The target was a bacterial protein of the DUF3842 family. Its sequence, which may cover just one domain, was: MQIAVIDGQGGGIGSALIAKIRSEFGNELDILALGTNALATAAMLKAGANQGATGENAIRVNAPKVAVIFGSLSIVISDALLGELTGVMANAIIESQAPKILLQPNRYNIHLAGCESQPLPYHIAAAIEQFKQLLGVLKHV

The starting design was a 65-residue minibinder: SNSARLKILKDMTNEEAEAALLAVRAELGPDVAFIITRESEDEDGNVTYRAQRIDENGEPIPPAQ

This is the structural model for those sequences.
């Protein structure tokens, strides 16, 4: 199965997600890195993604094709990431049939009811646990 | 050309790796969408990738004859 990790800016969140996925699953997963810019894509490729593509059209055409989408909640917010996340990108991601496992953002004064503010490693671990539960549903032999 | 190769060295910074991607973009065409696929890793941890132009549906375009 192929999963996507979507990020922008310096690719920090995306890289940390990919590194944790590799630590937990080794090379068992096909990871498509989708960057809003080349720096983010490069960072995610270095972190261990199998494939990478950059830009609005890359996100538009690939978001519908993957089994699961990871990223910050920011990737479904138009003009997030200091404007790097376009409305076209956000729409393609939200309209994908793939489950979205999205981390609580630490920006935009967003408070998720029922969630406590936690460090990034906590949220990454929680995302991996959600993914494991999802894999139990998605049969992946 | 519809494809190119790049190598990302283990000790490259993210910015050096970005420069490698931008060089491939310049080689394939500045307005061209492309996908980068991991092909191999050597004993030193350096990774070779294949860059391929993609069509409007996100599918790799075969190399020119």
């Amino acid at each position: 199965m192929q999963i996507a990790v979507i990020d922008g800016q310096g690719g920090g969140i995306g890289s940390a997600l990919i590194a944790k996925i590799r630590s937990e699953f080794g090379n068992e997963l096909d990871i498509l890195a989708l960057g809003t810019n080349a720096l983010a894509t490069a960072a995610m490729l270095k972190a261990g993604a199998n494939q990478g593509a950059t830009g609005e059209n890359a996100i538009r055409v690939n978001a519908p094709k993957v089994a699961v989408i990871f990223g910050s909640l920011s990737i479904v917010i138009s003009d997030a990431l200091l404007g790097e996340l376009t409305g076209v990108m956000a729409n393609a991601i939200i309209e994908s049939q793939a489950p979205k496992i999205l981390l609580q953002p630490n920006r935009y004064n967003i408070h998720l009811a029922g969630c406590e503010s936690q460090p990034l490693p906590y949220h990454i671990a929680a995302a991996i646990e959600q993914f494991k539960q999802l894999l139990g549903v998605l049969k992946h032999v | 050309s519809n494809s190119a190769r790049l190598k990302i060295l283990k000790d490259m910074t993210n910015e050096e790796a970005e420069a490698a991607l931008l060089a491939v973009r310049a080689e394939l065409g500045p307005d061209v969408a492309f996908i980068i696929t991991r092909e191999s890793e050597d004993e030193d941890g350096n990774v070779t990738y294949r860059a391929q132009r993609i069509d409007e549906n996100g599918e790799p375009i075969p190399p020119a004859q």

The site on the target comprised a helical face running from Ala38 to Lys46, the adjoining loop and strand from Gly48 to Ala53, and a second helical patch from Asn57 to Lys65. The binder laid its first helix against that face and paired its second strand with the target's strand. None of these binders was made or assayed, so all structures and binding effects are computed predictions.

## Mutant 1: N14P/Y49F

Binder Asn14, in the first helix, rested on target Ala43. Binder Tyr49, in the third strand, packed against target Leu45 and hydrogen-bonded to its backbone. With N14P/Y49F, predicted affinity diminished relative to the starting design.

Pro14 still touched Ala43, and Phe49 kept the packing but lost the hydrogen bond. Binder Arg38 picked up a bond to the Leu45 backbone, while binder Leu21 slipped off Leu45. Proline's rigid backbone or the missing hydroxyl could have been responsible.

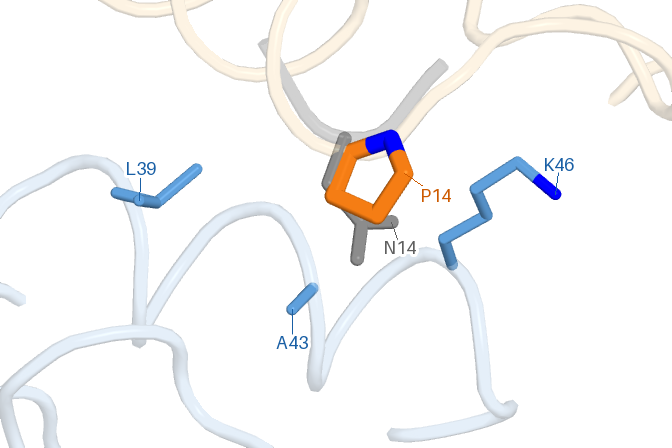
N14P near target Leu39, Ala43 and Lys46, with the old side chain in gray, the new one in orange and target residues in blue. Throughout, dashed lines are the polar contacts of just the one model drawn; the text follows the consensus of the predictions, so the two can differ.

## Mutant 2: E18D/R38L

Binder Glu18 reached from the helix to target Ala38 and Leu39. Binder Arg38, in the second strand, packed on target Asn50 and paired with its backbone. Versus the starting design, E18D/R38L was predicted to be by far the weaker binder.

No reliable bound pose emerged. Aspartate is shorter than glutamate and less suited to helices, and leucine lacks arginine's reach and polar tip, so either substitution might have undermined the fit.

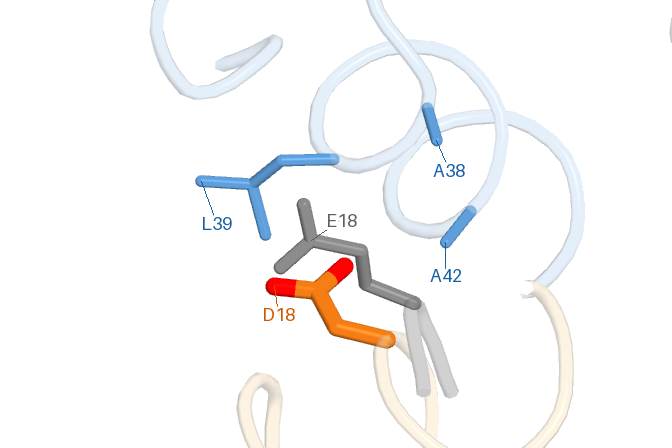
E18D, laid onto the earlier design's pose, near target Ala38, Leu39 and Ala42.

## Mutant 3: A33D/Y49F

Binder Ala33, in the second strand, had no lasting target contact, while Tyr49 packed and hydrogen-bonded at target Leu45. Given A33D/Y49F, predicted binding rose, and this became the best design so far.

Asp33 formed a hydrogen bond to target Asn57, plausibly anchoring the strand, and Phe49 stayed on Leu45. The tyrosine hydroxyl thus seemed dispensable, which shifted suspicion in mutant 1 toward the proline.

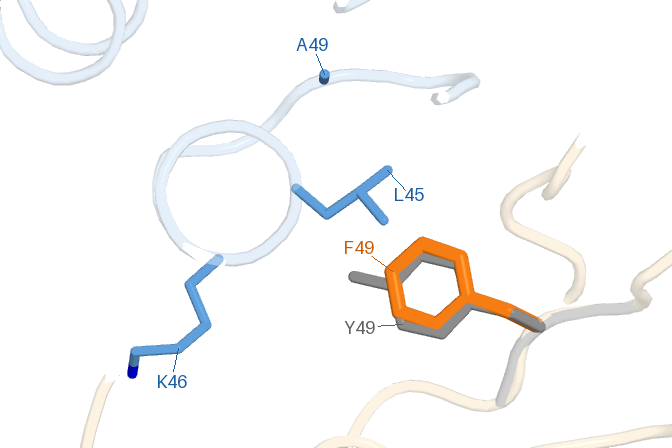
Y49F near target Leu45, Lys46 and Ala49.

## Mutant 4: I8Y/A17M

Binder Ile8, in the first strand, and Ala17, in the helix, both packed against target Lys46. In the model, the sequence containing I8Y/A17M bound much more loosely than the best design so far.

Tyr8 remained on Lys46, but Met17 lay against target Ala42 and Leu45 instead. Both replacements were larger and may have crowded a closely fitting surface.

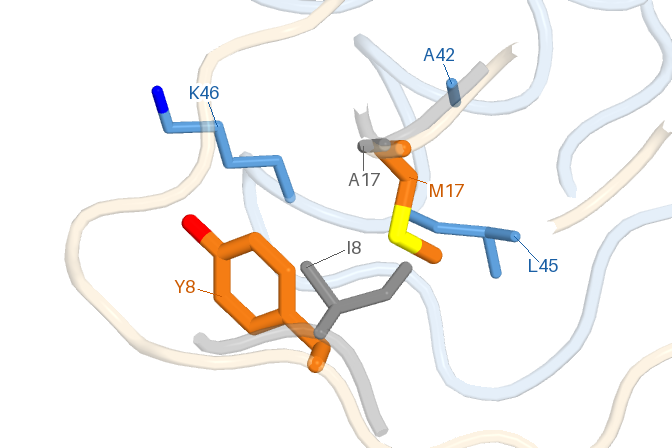
A17M and I8Y near target Ala42, Leu45 and Lys46.

## Mutant 5: M12K/R38Q

The backbone of binder loop residue Met12 hydrogen-bonded to target Lys46. Besides pairing with Asn50, binder Arg38 now bonded to the backbone of target Leu45 and Ala49. Predicted affinity diminished sharply with M12K/R38Q.

Lys12 kept its backbone bond and Gln38 stayed paired with Asn50, but the bonds to Leu45 and Ala49 vanished, and binder Ala17 left Lys46. Glutamine probably could not replace arginine as a donor to carbonyls at the end of the target helix. A new positive charge near Lys46 may also have hurt.

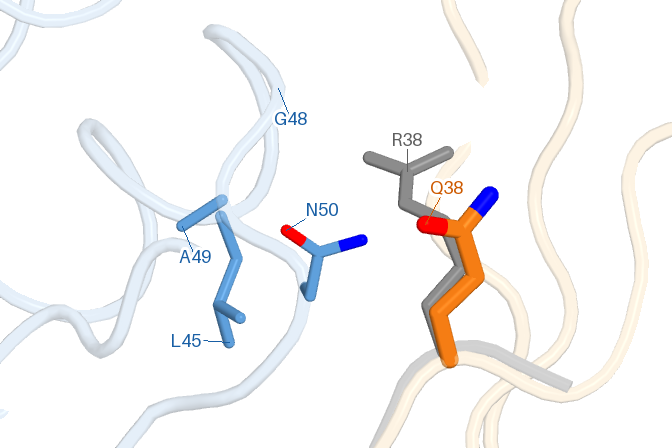
R38Q near target Leu45, Gly48, Ala49 and Asn50.

## Mutant 6: I36Y/N57D

Binder Ile36 packed on target Leu45 and paired with the backbone of Gly52. The binder's own Asn57, in a loop, bonded through its backbone to target Lys65. Versus the best design so far, I36Y/N57D was predicted to be about as good a binder and was not kept.

Tyr36 and Asp57 preserved these contacts, probably because backbone bonds depend little on the side chain and tyrosine could still cover Leu45.

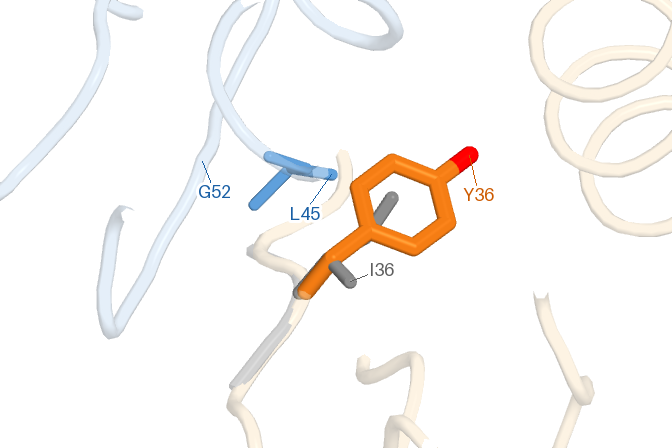
I36Y near target Leu45 and Gly52.

## Mutant 7: I35A/E56S

Binder Ile35, in the second strand, packed on target Gln51, while loop residue Glu56 only grazed target Arg60 and Val61. Given I35A/E56S, modelled binding dropped.

Ser56 gained backbone bonds to target Asn57 and Arg60, but Ala35 lost Gln51 and merely brushed Gly52. Binder Ala17, Leu21 and Asp33 also lost contacts. Removing a branched, strand-favoring side chain may have loosened the interface.

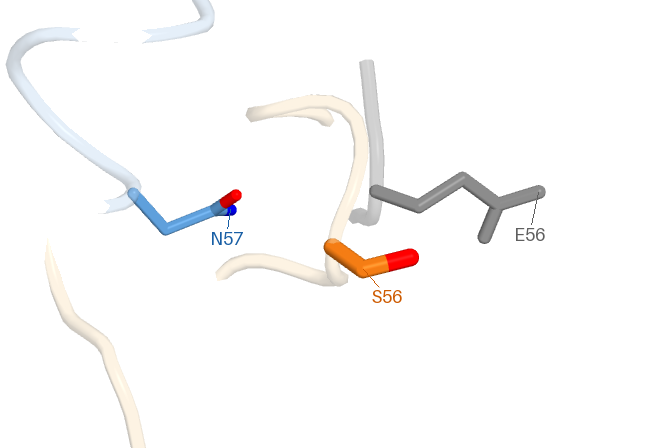
E56S near target Asn57.

## Mutant 8: D33E/F34I

Binder Asp33 hydrogen-bonded to target Asn57, and its neighbor Phe34 lightly touched target Gly52 and Ala53. The sequence containing D33E/F34I was predicted to bind more tightly and became the best design so far.

Glu33 kept the bond, and Ile34 remained marginal to the interface. The backbone of binder Glu56 gained a bond to target Asn57, while binder Leu21 left Leu45. Both new residues suit strands well, so a steadier strand was one possible explanation.

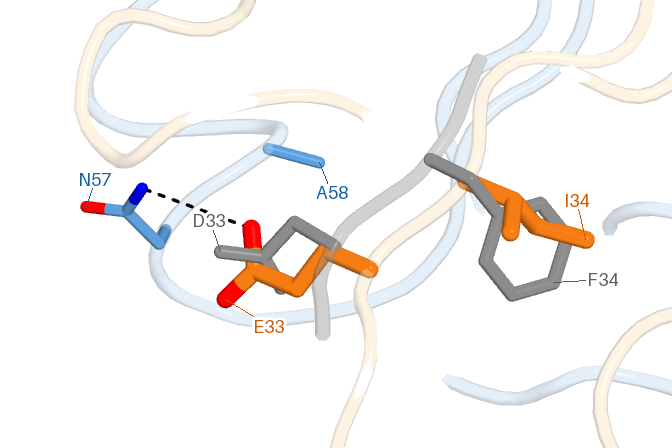
D33E and F34I near target Asn57 and Ala58.

## Mutant 9: K10Y/E18V

Binder loop residue Lys10 skimmed target Lys46, and Glu18 lay on target Ala38 and Leu39. With K10Y/E18V, predicted affinity diminished versus the best design so far.

Tyr10 made no lasting contact. Val18 added target Ala42 to its partners, but binder Glu15 lost Leu39. Valine, like the aspartate tried earlier, is short and a poorer helix former than glutamate, which may have outweighed the added packing.

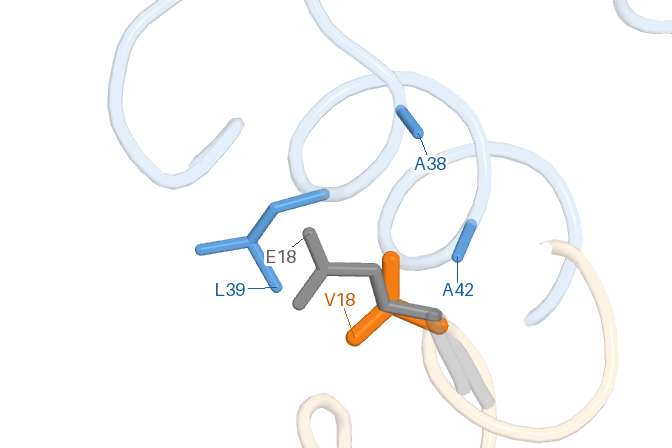
E18V near target Ala38, Leu39 and Ala42.

## Mutant 10: L22F/I35K

Binder Leu22 packed on target Ala38, and Ile35 on target Gln51. Versus the best design so far, L22F/I35K was expected to be a much weaker binder.

Both new residues kept those partners, but binder Leu21 lost target Thr41 and Ala42, and Glu15 lost Leu39. The bulky phenylalanine may have levered the helix away, and lysine may have supported the strand less well than isoleucine.

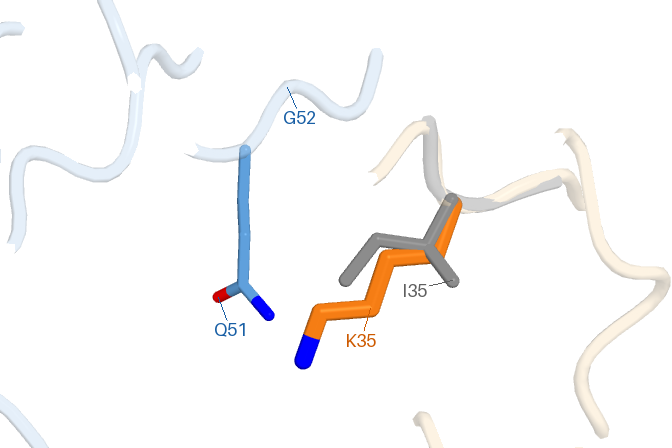
I35K near target Gln51 and Gly52.

## Mutant 11: N14A/L21R

Binder Asn14 touched target Ala43, and Leu21 sat against target Thr41 and Ala42. Given N14A/L21R, predicted binding dropped steeply.

The complex could not be modelled with confidence. Forcing a long, charged arginine onto a largely nonpolar patch was the likelier cause, although the alanine was not tried separately.

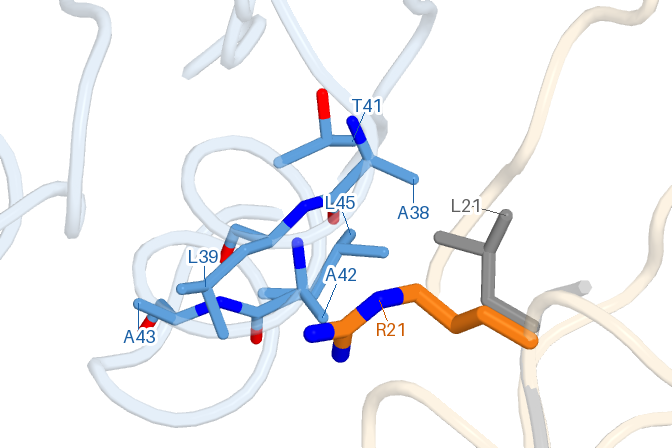
L21R, laid onto the earlier design's pose, near target Ala38, Thr41, Ala42 and Leu45.

## Mutant 12: I54T/P63D

Neither binder Ile54, in the third strand, nor Pro63, near the C-terminus, had a steady contact with the target. The sequence containing I54T/P63D bound more tightly in the prediction and became the best design so far.

Thr54 and Asp63 also stayed clear of the target, so contacts did not explain the gain. An effect on the binder's own fold or charge was possible.

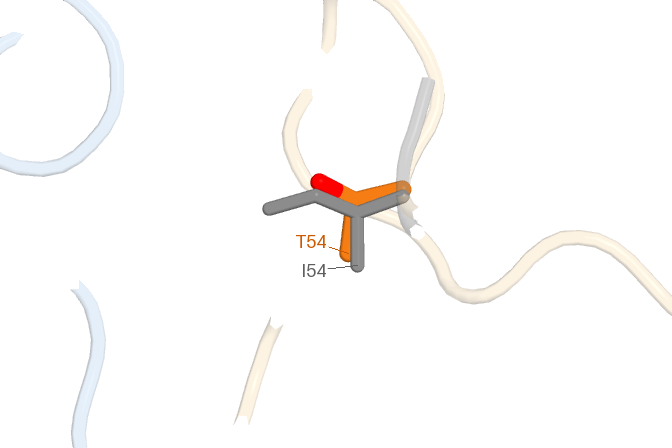
I54T, with no target residue close enough to be drawn.

## Mutant 13: N14W/I34Y

Binder Asn14 rested on target Ala43, and Ile34 grazed target Gly52 and Ala53. Predicted affinity diminished greatly with N14W/I34Y.

Trp14 spread across target Gly12, Ala43 and Lys46, while Tyr34 only brushed Ala53. Despite gains by binder Leu9 and Leu21, Glu15 lost Leu39 and Glu56 lost its bond to target Asn57. The large rings may have disturbed the binder's seating or fold.

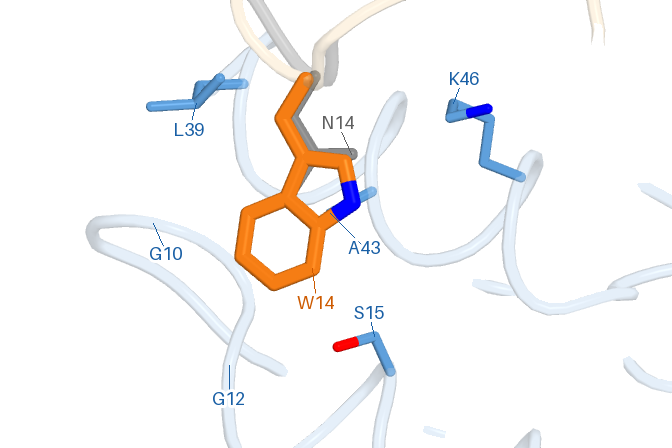
N14W near target Gly12, Leu39, Ala43 and Lys46.

## Mutant 14: I36Y/E43A

Binder Ile36 covered target Leu45 and paired with Gly52, whereas binder Glu43 sat in a loop with no steady target contact. Versus the best design so far, I36Y/E43A was predicted to be about an equally good binder and was set aside.

Tyr36 again preserved both interactions, binder Leu21 regained Leu45, and the new alanine stayed off the target. Position 36 seemed to have room for a ring without profiting from it.

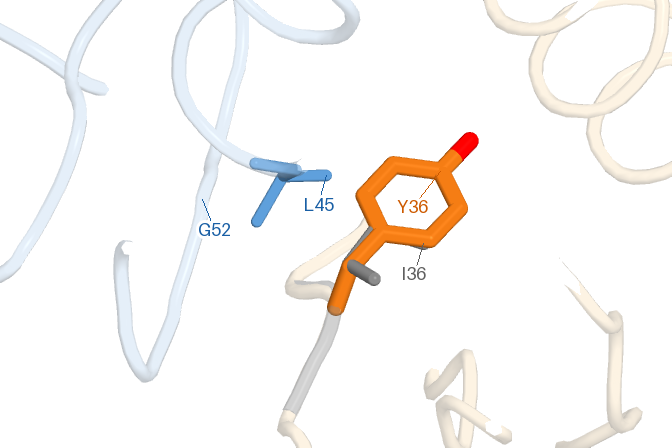
I36Y near target Leu45 and Gly52.

## Mutant 15: E56A/N57S

Binder Glu56 and Asn57 bonded through their backbones to target Asn57 and Lys65, respectively. Given E56A/N57S, predicted binding stayed roughly level, and neither substitution was kept.

Both bonds survived, suggesting that this loop contributed mainly through its backbone. That also made I35A the likelier source of the loss in mutant 7.

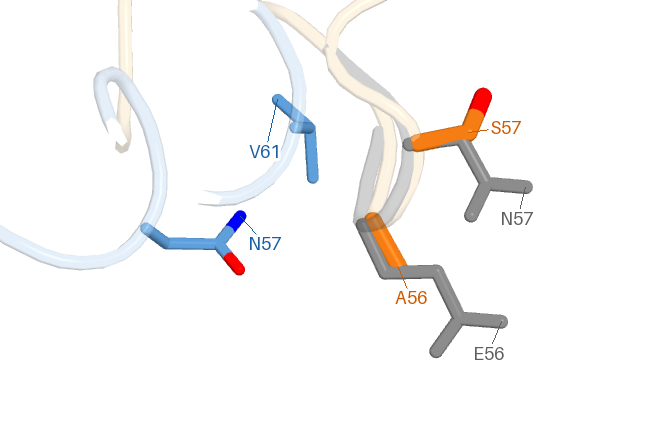
E56A and N57S near target Asn57 and Val61.

## Mutant 16: N14V/I36Y

Binder Asn14 touched target Ala43, and Ile36 engaged target Leu45 and Gly52. The sequence containing N14V/I36Y was modelled to bind with essentially unchanged tightness and was not adopted.

Val14 touched target Leu39, Ala43 and Lys46, and Tyr36 behaved as before. Binder Leu21 regained Leu45, but Glu15 lost Leu39. Valine probably fitted because it is close to asparagine in size.

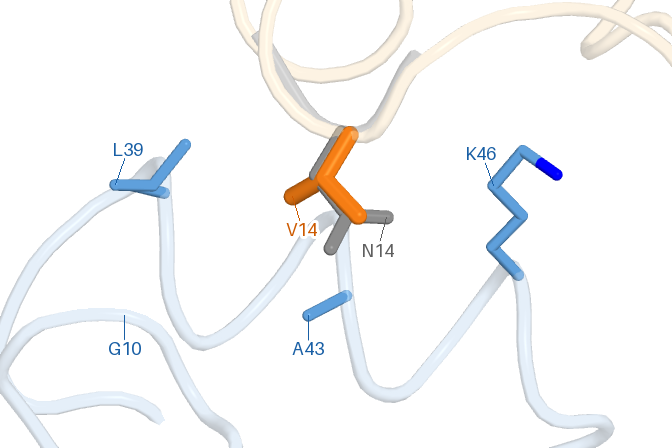
N14V near target Leu39, Ala43 and Lys46.

## Mutant 17: I8L/L21V

Binder Ile8 packed on target Lys46, and Leu21 on target Thr41 and Ala42. With I8L/L21V, predicted affinity was roughly retained, and the best design so far stood.

Leu8 only brushed Leu45 and Lys46, Val21 kept just Ala42, and binder Glu15 lost Leu39. Lighter packing seemed tolerable with side chains that remained aliphatic and no larger.

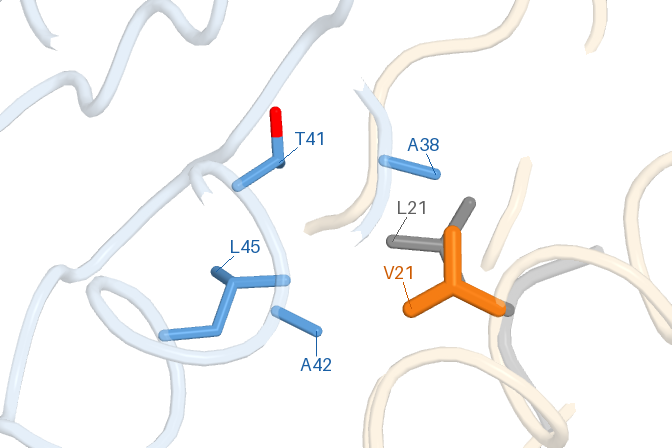
L21V near target Ala38, Thr41, Ala42 and Leu45.

## Mutant 18: L9Q/A17Q

Binder loop residue Leu9 skimmed target Lys46, and Ala17 packed against it. Versus the best design so far, L9Q/A17Q was predicted to be far the weaker binder.

Gln9 lost touch with the target. Gln17 stayed on Lys46, but binder Ile8 came off it, and Glu56 lost its bond to target Asn57. As with methionine, a longer side chain at position 17 may have crowded the site, though neither was tried alone.

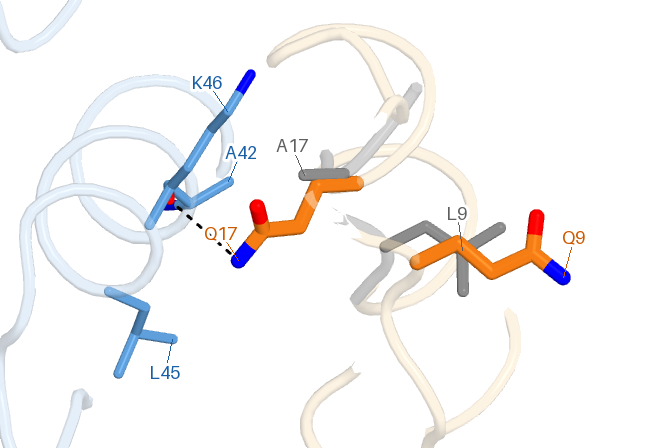
A17Q and L9Q near target Ala42, Leu45 and Lys46.

## What the predictions favored

The best design overall was mutant 12, carrying A33E/F34I/Y49F/I54T/P63D relative to the start. It had a confidently modelled interface and was predicted to bind far better than the starting design. Its sequence was: SNSARLKILKDMTNEEAEAALLAVRAELGPDVEIIITRESEDEDGNVTFRAQRTDENGEPIPDAQ

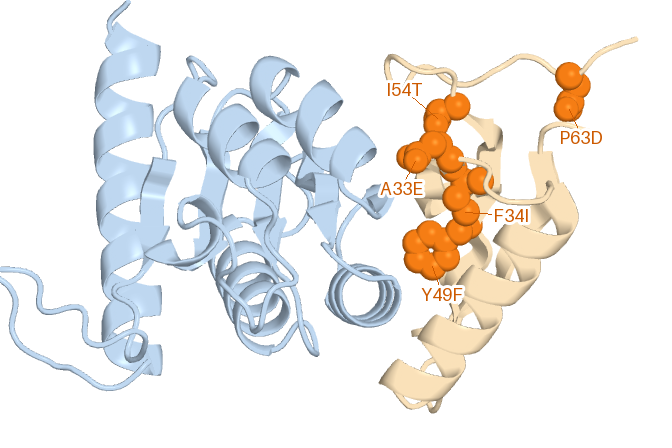
The final complex, with the target in pale blue, the binder in pale orange and side chains that differ from the start as orange spheres.

Against the target's helical face, the predictions favored a close fit from binder positions 14, 17, 18, 21 and 22. That meant compact asparagine or valine at 14, alanine at 17, glutamate at 18, leucine or valine at 21 and leucine at 22, with an aliphatic residue at 8 beside target Lys46.

Along the target's strand, they favored backbone pairing from binder positions 36 and 38, Ile35 and Thr37 against target Gln51, and Arg38 bonding to the backbone of target Leu45 and Ala49. Target Leu45 was well covered by binder Phe49 and isoleucine or tyrosine at 36. An acidic residue at 33, facing target Asn57, accompanied the improvements. Binder Glu59 kept a salt bridge to target Lys65, while positions 56 and 57 tolerated other side chains.

The changes to avoid were added bulk at binder positions 8, 17 and 22, proline or tryptophan at 14, shorter residues at 18, arginine at 21, and replacement of Ile35 or Arg38. Because substitutions always came in pairs, each of these preferences remained an inference.